The surface we are looking at belongs to benzoquinone methyltransferase from Actinomycetes. Our nanobody covers a patch of strands and neighbouring loops, where exposed backbone lies beside polar and hydrophobic side chains. Every structure and binding outcome here comes from computational prediction rather than measurement.

Here is the target: MADASSFTGYDGRFDTIVDSTLFHSMPVESREGYLQSIVRAAAPGASYFVLVFDRAAIPEGPINAVTEDELRAAVSKYWIIDEIKPARLYARFPAGFAGMPALLDIREEPNGLQSIGGWLLSAHLG

And here is the starting nanobody: QVQLQESGGGLVQPGGSLRLSCAASGTDIGLIALGWYRQAPGKERELVASIDKYLIEIYAESVEGRFTISRDNVKNTLYLQMNSLKPEDTAMYYCRDQLRNSWGQGTQVTVSS

In silico complex, binder last:
Amino acid sequence: MADASSFTGYDGRFDTIVDSTLFHSMPVESREGYLQSIVRAAAPGASYFVLVFDRAAIPEGPINAVTEDELRAAVSKYWIIDEIKPARLYARFPAGFAGMPALLDIREEPNGLQSIGGWLLSAHLG
Amino acid sequence: QVQLQESGGGLVQPGGSLRLSCAASGTDIGLIALGWYRQAPGKERELVASIDKYLIEIYAESVEGRFTISRDNVKNTLYLQMNSLKPEDTAMYYCRDQLRNSWGQGTQVTVSS
């Protein structure tokens, strides 16, 4: 087994980058700076994956969910998009969440959790 | 400068439990999105669970119902409670500040009989 310390030191290059929940959790105006920073950290040929709530599922509130078009427009400035497809997010909301957004695409899953509609984007560096 | 330090890994039998900790410094974890990721030998690093500033939790399907992410803003520490552990949960587990793309050094979890 490789020692965890052999992966330390942050040499500034990642060959796979996963964005779970960041697009809908940051201010919209912060998205471009974030995308620029992950491109600078990415290795040649890196893959980028985004899992994010769909605007149709969460149309309002402090959660900045996206439409497919918004996601494509933001990411395509820096990445070559391979696919954007519908996805399900397995989410748990805190009890008594103040400002709870309207949730329009809730599905009961066979595993006992609820899922909410979202987007899964895959992309790579050209 | 954000620094993340994982701890709590170890060797455990199938069906057992572990609680991972990630101590953060240089940031207030209540204001950022944090996640636990794992990487098994020969596999890609994958999301296990994340929690955002609104305390919304997202889980990988493979761990839903067995793992729980949480945080303690006073201790500035992120946790992962792992129950009903399976051999396929064996991996190096990493804490990540998702906004800054900052990673800890990892803590090993090994589930074997």

Numbering runs sequentially along each chain, without an antibody scheme. Each step makes replacements in the parent sequence, meaning the best binder so far.

We begin with Y54I/Q98Y. In CDR2, Y54 rests against target P62, I63 and F97; in CDR3, Q98 hydrogen bonds to the target's S20 backbone and T21, and touches L22. The predicted interaction suffers, so we keep the starting sequence. The binder shifts, I54 loses target I63, and Y98 merely leans on T21. The missing hydrogen bonds may be part of the cost.

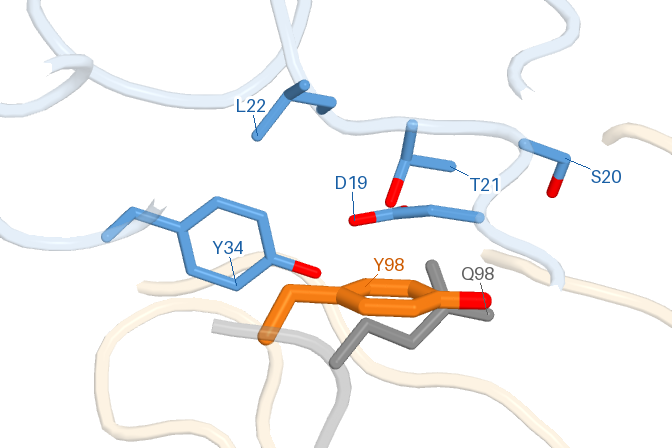
Q98Y beside target S20, T21 and L22, with the old side chain gray, the new one orange and target residues blue. Here and below, any dashes link polar atoms that lie close in one sampled model; the text counts only contacts that most of the models share.

Next comes A33V/I56V/I58V/Q98K. In CDR1, A33 grazes target L22. In CDR2, I56 meets target I63 and F93, and I58 meets T21, F53, L89 and A91; Q98 has its hydrogen bonds. This binder is predicted to stick far worse than the parent sequence. It cannot be placed reliably, leaving no contacts to explain why.

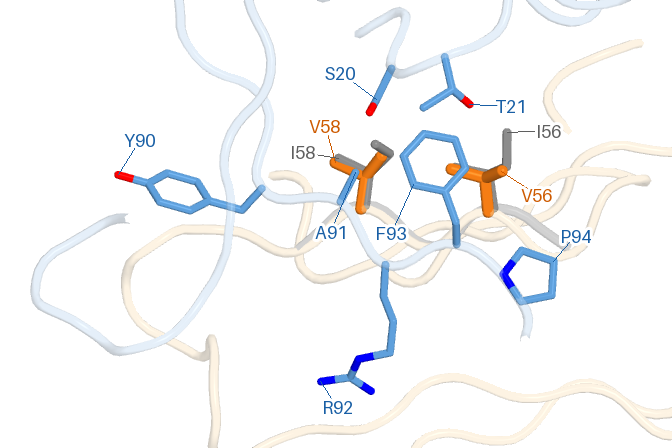
I58V and I56V overlaid on the parent's pose, near target T21, A91 and F93.

Now take A33V/I58V alone, changing that light touch on target L22 and the contact with T21, F53, L89 and A91. Predicted binding goes up, and this becomes the parent sequence. V33 settles against target L22, while V58 gives up target F53, which binder I56 picks up. The hydrophobic side chains probably fit together better, and the previous loss points toward I56V, Q98K or both.

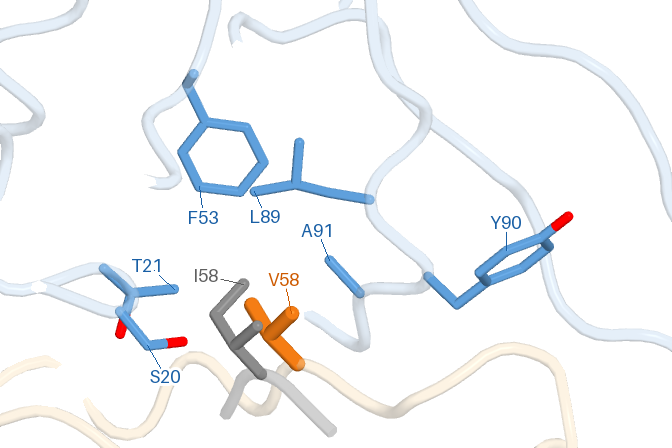
I58V among target T21, F53, L89 and A91.

Step four is E57M/Q98L. E57, in CDR2, lies against target R92 and pairs with it backbone to backbone, while Q98 bonds to the target's S20 backbone. The pair appears highly detrimental to predicted binding and is dropped. No dependable arrangement emerges, though we know leucine's side chain cannot hydrogen bond.

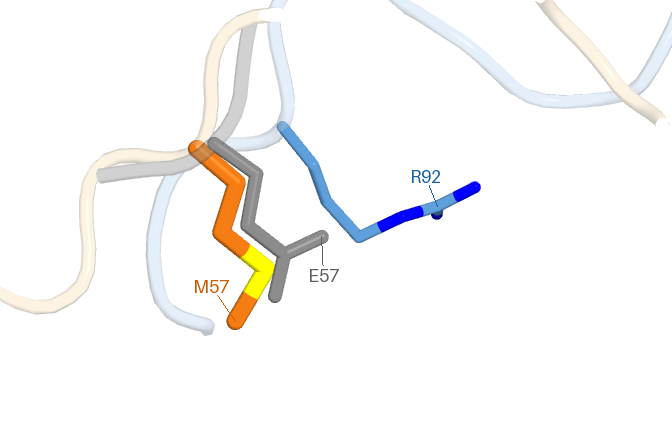
E57M beside target R92.

Q98K/R100H changes that same partner of target S20, plus a CDR3 arginine that brushes target A2. The prediction reads as a much worse binder, with no settled position. Both variants carrying K98 so far have fared badly, suggesting that lysine is a poor match here.

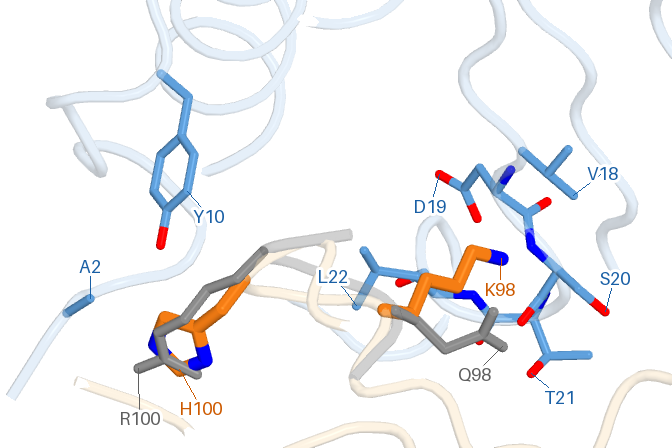
Q98K and R100H overlaid on the parent's pose, near target A2, S20 and L22.

In L31M/Y54R/Y59E, CDR1's L31 skims target M1, Y54 covers target P62 and I63, and CDR2's Y59 pairs its backbone with target Y90. The modelled interaction suffers badly, and the geometry is uncertain. Exchanging two aromatic rings for charges may be costly beside these largely hydrophobic partners.

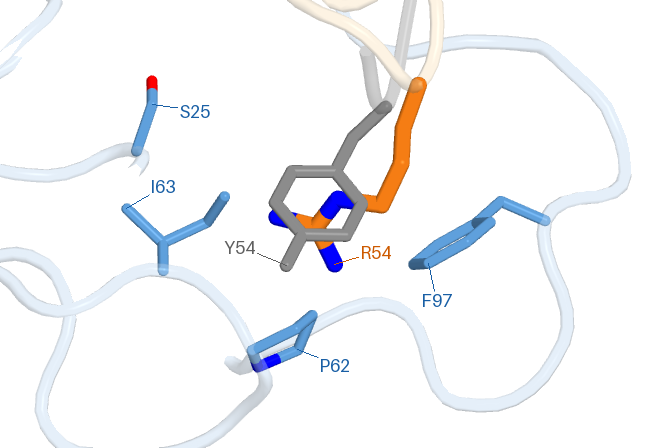
Y54R overlaid on the parent's pose, near target P62, I63 and F97.

Then we have E57K/R96E/N101V. E57 adjoins target R92; in CDR3, R96 bonds to the target's V18 backbone and N101 touches F14. This binder is expected to hold far less well than the parent sequence. Without a trustworthy structure we can only infer: lysine could repel target R92, and glutamate cannot donate hydrogen bonds as arginine does.

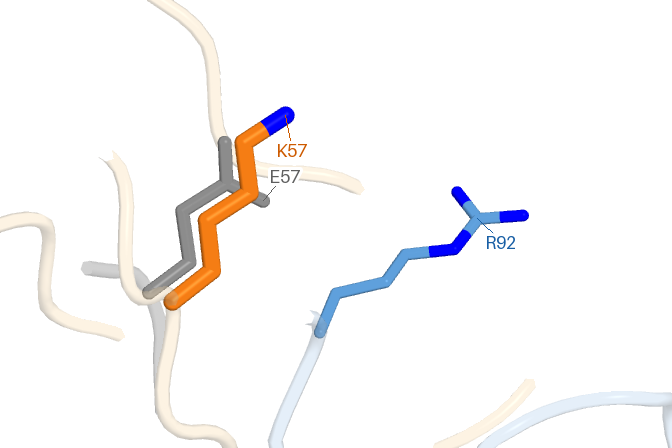
E57K next to target R92.

Step eight is I29D/D52P/V58I/Q98K. CDR1's I29 has no lasting target contact, and CDR2's D52 hydrogen bonds to target S25. V58 meets target T21, L89 and A91, and Q98 bonds to S20. Computed binding falls sharply, with no clear docking position. Lysine is again a suspect, as is proline, which removes a polar side chain and constrains the loop.

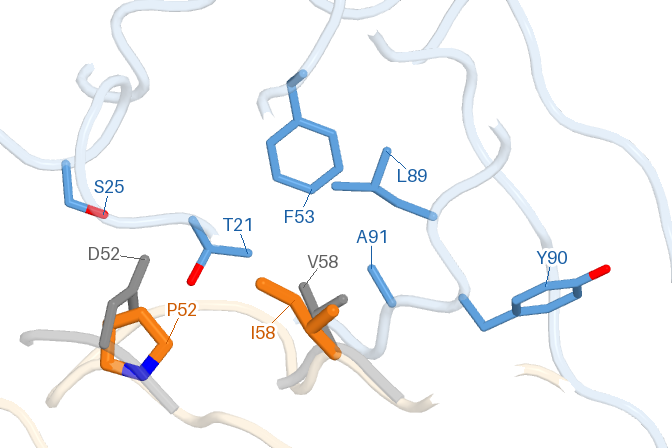
V58I and D52P overlaid on the parent's pose, near target T21, S25 and L89.

Consider Y54M/L99I/S102G. Y54 sits on target P62 and I63; in CDR3, L99 touches target A4 and L22, while S102 has no regular partner. The set appears inconsequential for predicted binding, so the parent sequence stays. M54 reaches target P62 and F97, and I99 keeps leucine's partners, although binder I56 loses target F53. Similar hydrophobic coverage probably suffices.

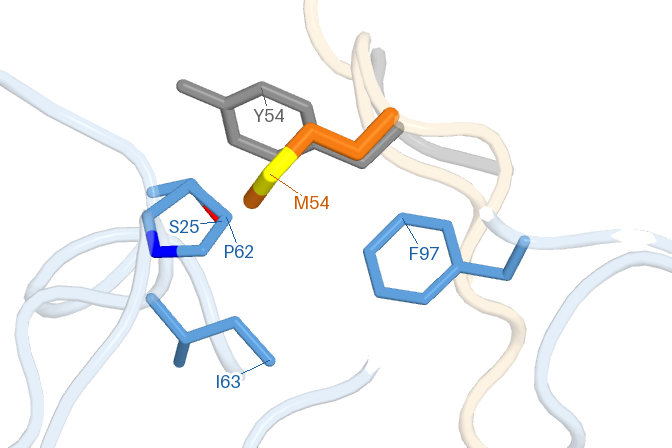
Y54M beside target P62, I63 and F97.

E57Q/R100L alters the binder's neighbour of target R92 and its faint contact with A2. The prediction is a probably neutral change, which is not carried forward. Q57 preserves the backbone pairing and L100 meets target A2 and F7. Elsewhere, target R92 gains partners, while contacts from binder D52 to S25 and V58 to A91 disappear. A negative charge at binder position 57 seems dispensable here.

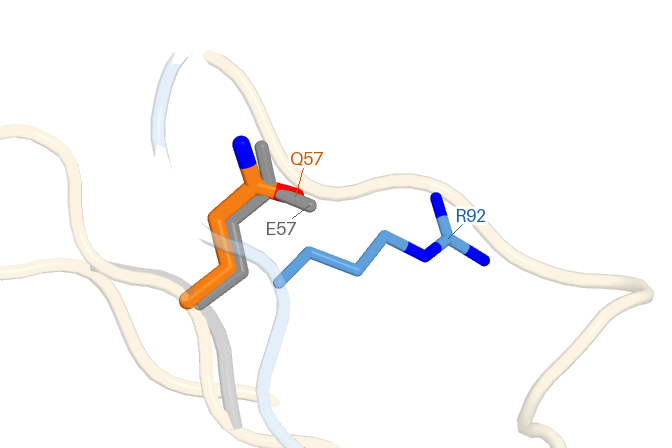
E57Q alongside target R92.

With D52E/Y54K/E57D/R96T, we replace the partners of target S25, of P62 and I63, of R92, and of the V18 backbone, respectively. The predicted interaction suffers greatly, and no reliable complex forms in the model. Even the replacements that conserve charge alter reach, but we cannot separate their effects from the others.

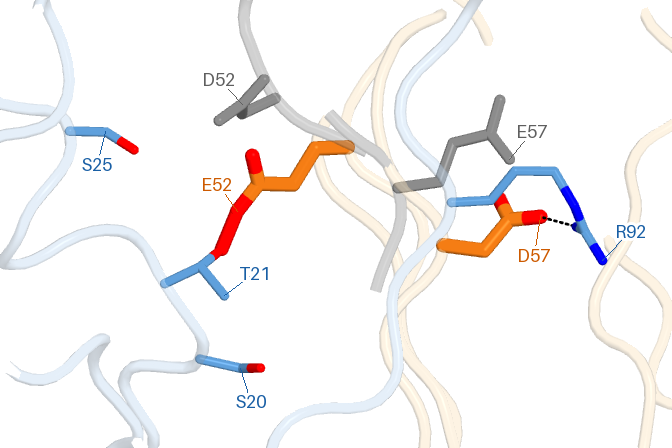
E57D and D52E with target S20, T21, S25 and R92.

Step twelve, S50A/I56M, lies within CDR2. S50 hydrogen bonds to target T21, and I56 nestles among target F53, I63 and F93. This binder is predicted to stick far worse than the parent sequence, and its placement is unresolved. Alanine lacks the bonding hydroxyl, and flexible methionine may fit less well than branched isoleucine; either could matter.

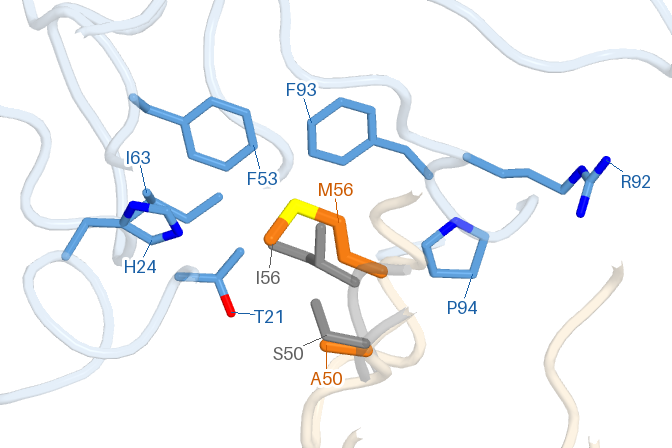
I56M and S50A near target T21, F53, I63 and F93.

Now V33L/E57D/V58I/Y59M. V33 touches target L22, while binder residues 57 to 59 follow the target strand from L89 to R92, with V58 also meeting T21. Modelled binding drops steeply. There is no convincing structure to inspect, but larger side chains at 33 and 58 might crowd the interface.

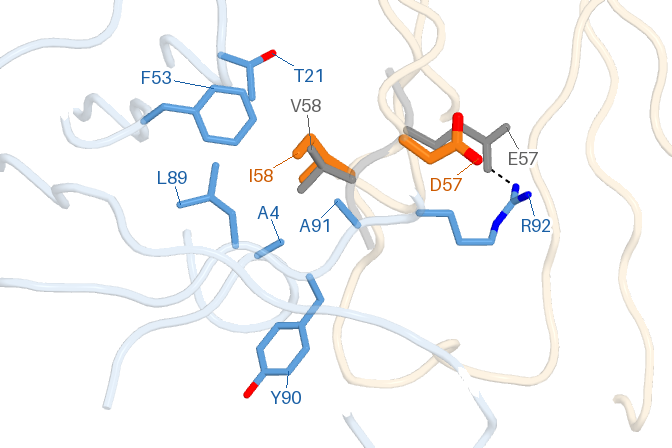
V58I and E57D near target T21, L89, A91 and R92.

In G30N/L55E/Q98E/L99P, CDR1's G30 has no stable contact and CDR2's L55 lies on target P94. Q98 bonds to target S20, and L99 meets A4 and L22. The combination appears to leave predicted binding unchanged and is set aside. E55 retains target P94, P99 retains L22, and E98 only brushes V18, S20 and L22. These positions seem fairly accommodating, unless opposing effects cancel.

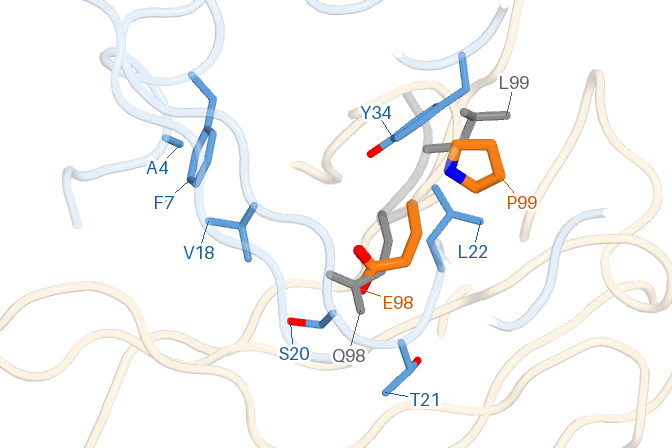
L99P and Q98E near target A4, V18, S20 and L22.

Step fifteen is D52N/K53Q/Q98E. D52 bonds to target S25, its CDR2 neighbour K53 scarcely reaches that serine, and Q98 bonds to target S20. By prediction this is probably a better binder, and it becomes the parent sequence. N52 keeps the S25 bond, Q53 adds one to that residue's backbone, and E98 rests on target L22. Binder Y37 also bonds to target S20, and I56 reaches F97. The richer hydrogen bonding may explain the gain, though no single replacement can claim it.

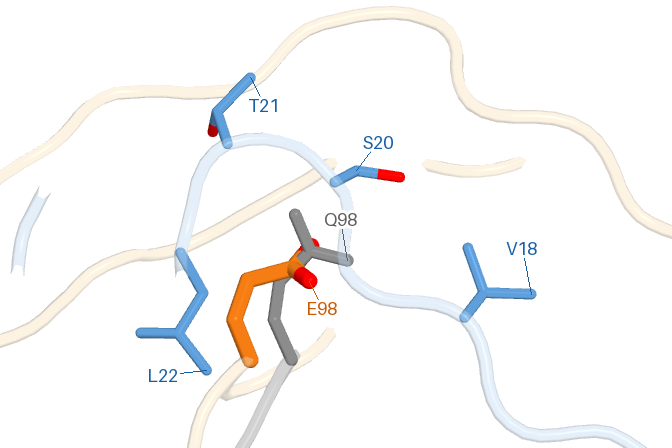
Q98E beside target V18, S20, T21 and L22.

From there we try V33Q/N52L/E98S/L99N. V33, E98 and L99 all touch target L22, L99 also meets target A4 and Y34, and N52 bonds to S25. The computed interaction suffers heavily. Q33 now bonds to target T21, L52 lies against T21 and F53, S98 grazes L22, and N99 skims M1 and A2. Binder S50 loses its T21 bond, and I56 loses F53 and I63. Uncovering target L22 while disturbing CDR2 is the likely cost.

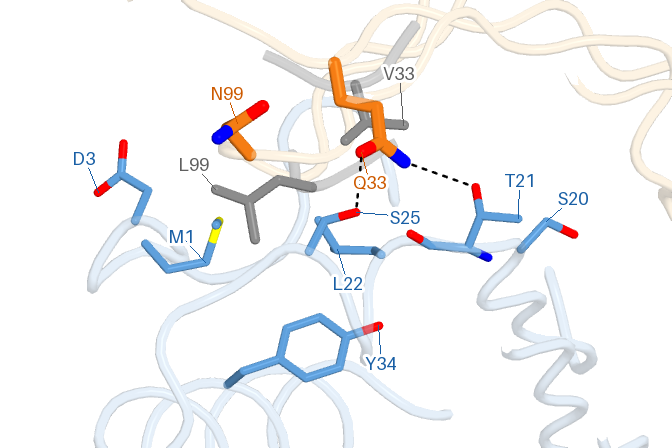
L99N and V33Q near target M1, T21, L22 and Y34.

Then comes I29E/G30I/L31P/L99Q. The three CDR1 residues have no persistent target contact, while L99 meets target A4, L22 and Y34. This binder is predicted to stick better than the parent sequence, and we keep it. The new CDR1 residues still lack steady partners, and Q99 retains only L22. However, binder I32 now touches target L22 and S25, and E98 bonds to the S20 backbone. A reshaped CDR1 may be helping indirectly.

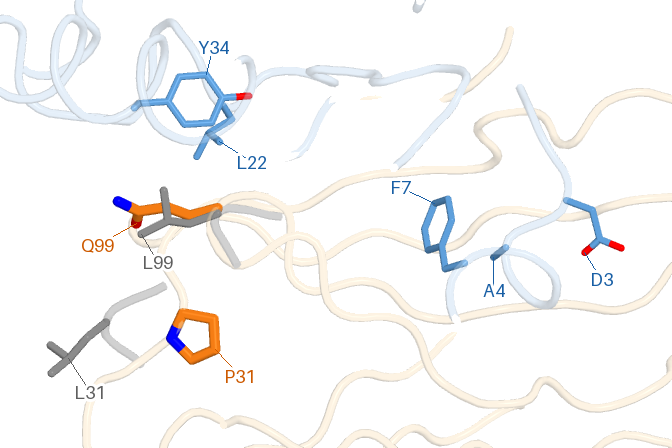
L99Q and L31P with target A4, F7, L22 and Y34.

That gives us the best design overall, carrying I29E/G30I/L31P/A33V/D52N/K53Q/I58V/Q98E/L99Q. Its interface is modelled with confidence, and its predicted binding is far better than at the start.

Its sequence is: QVQLQESGGGLVQPGGSLRLSCAASGTDEIPIVLGWYRQAPGKERELVASINQYLIEVYAESVEGRFTISRDNVKNTLYLQMNSLKPEDTAMYYCRDEQRNSWGQGTQVTVSS

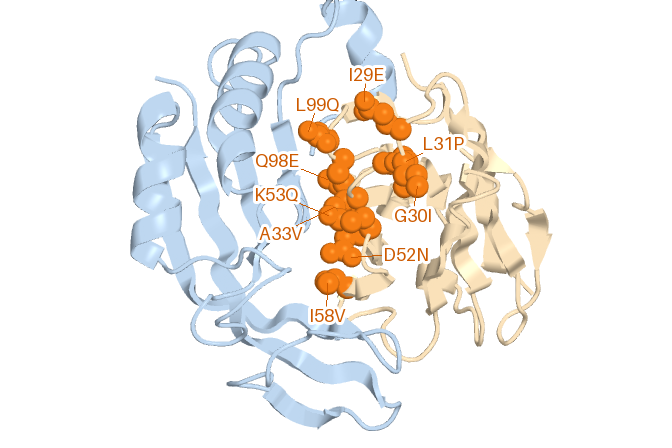
The final complex, with the target pale blue, the binder pale orange and side chains that differ from the start as orange spheres.

So what does this target want? The predictions favor a CDR2 whose backbone at 57 and 59 pairs with target R92 and Y90, with a compact valine between them. They favor hydrophobic side chains at 54 and 56, against the target's P62, I63, F53, F93 and F97, and polar ones at 50, 52 and 53, bonding to T21 and S25. Around target L22, they favor binder I32 and V33, joined by E98 and Q99, while Y37, R96 and E98 hydrogen bond along the target's V18 to S20 stretch.

They disfavor designs with a positive charge at binder position 54 or 98, lost hydrogen bonding groups at 50 or 52, substitutes for I56 or R96, or something larger than valine at 33. Those replacements all came in combinations, so each warning remains an inference.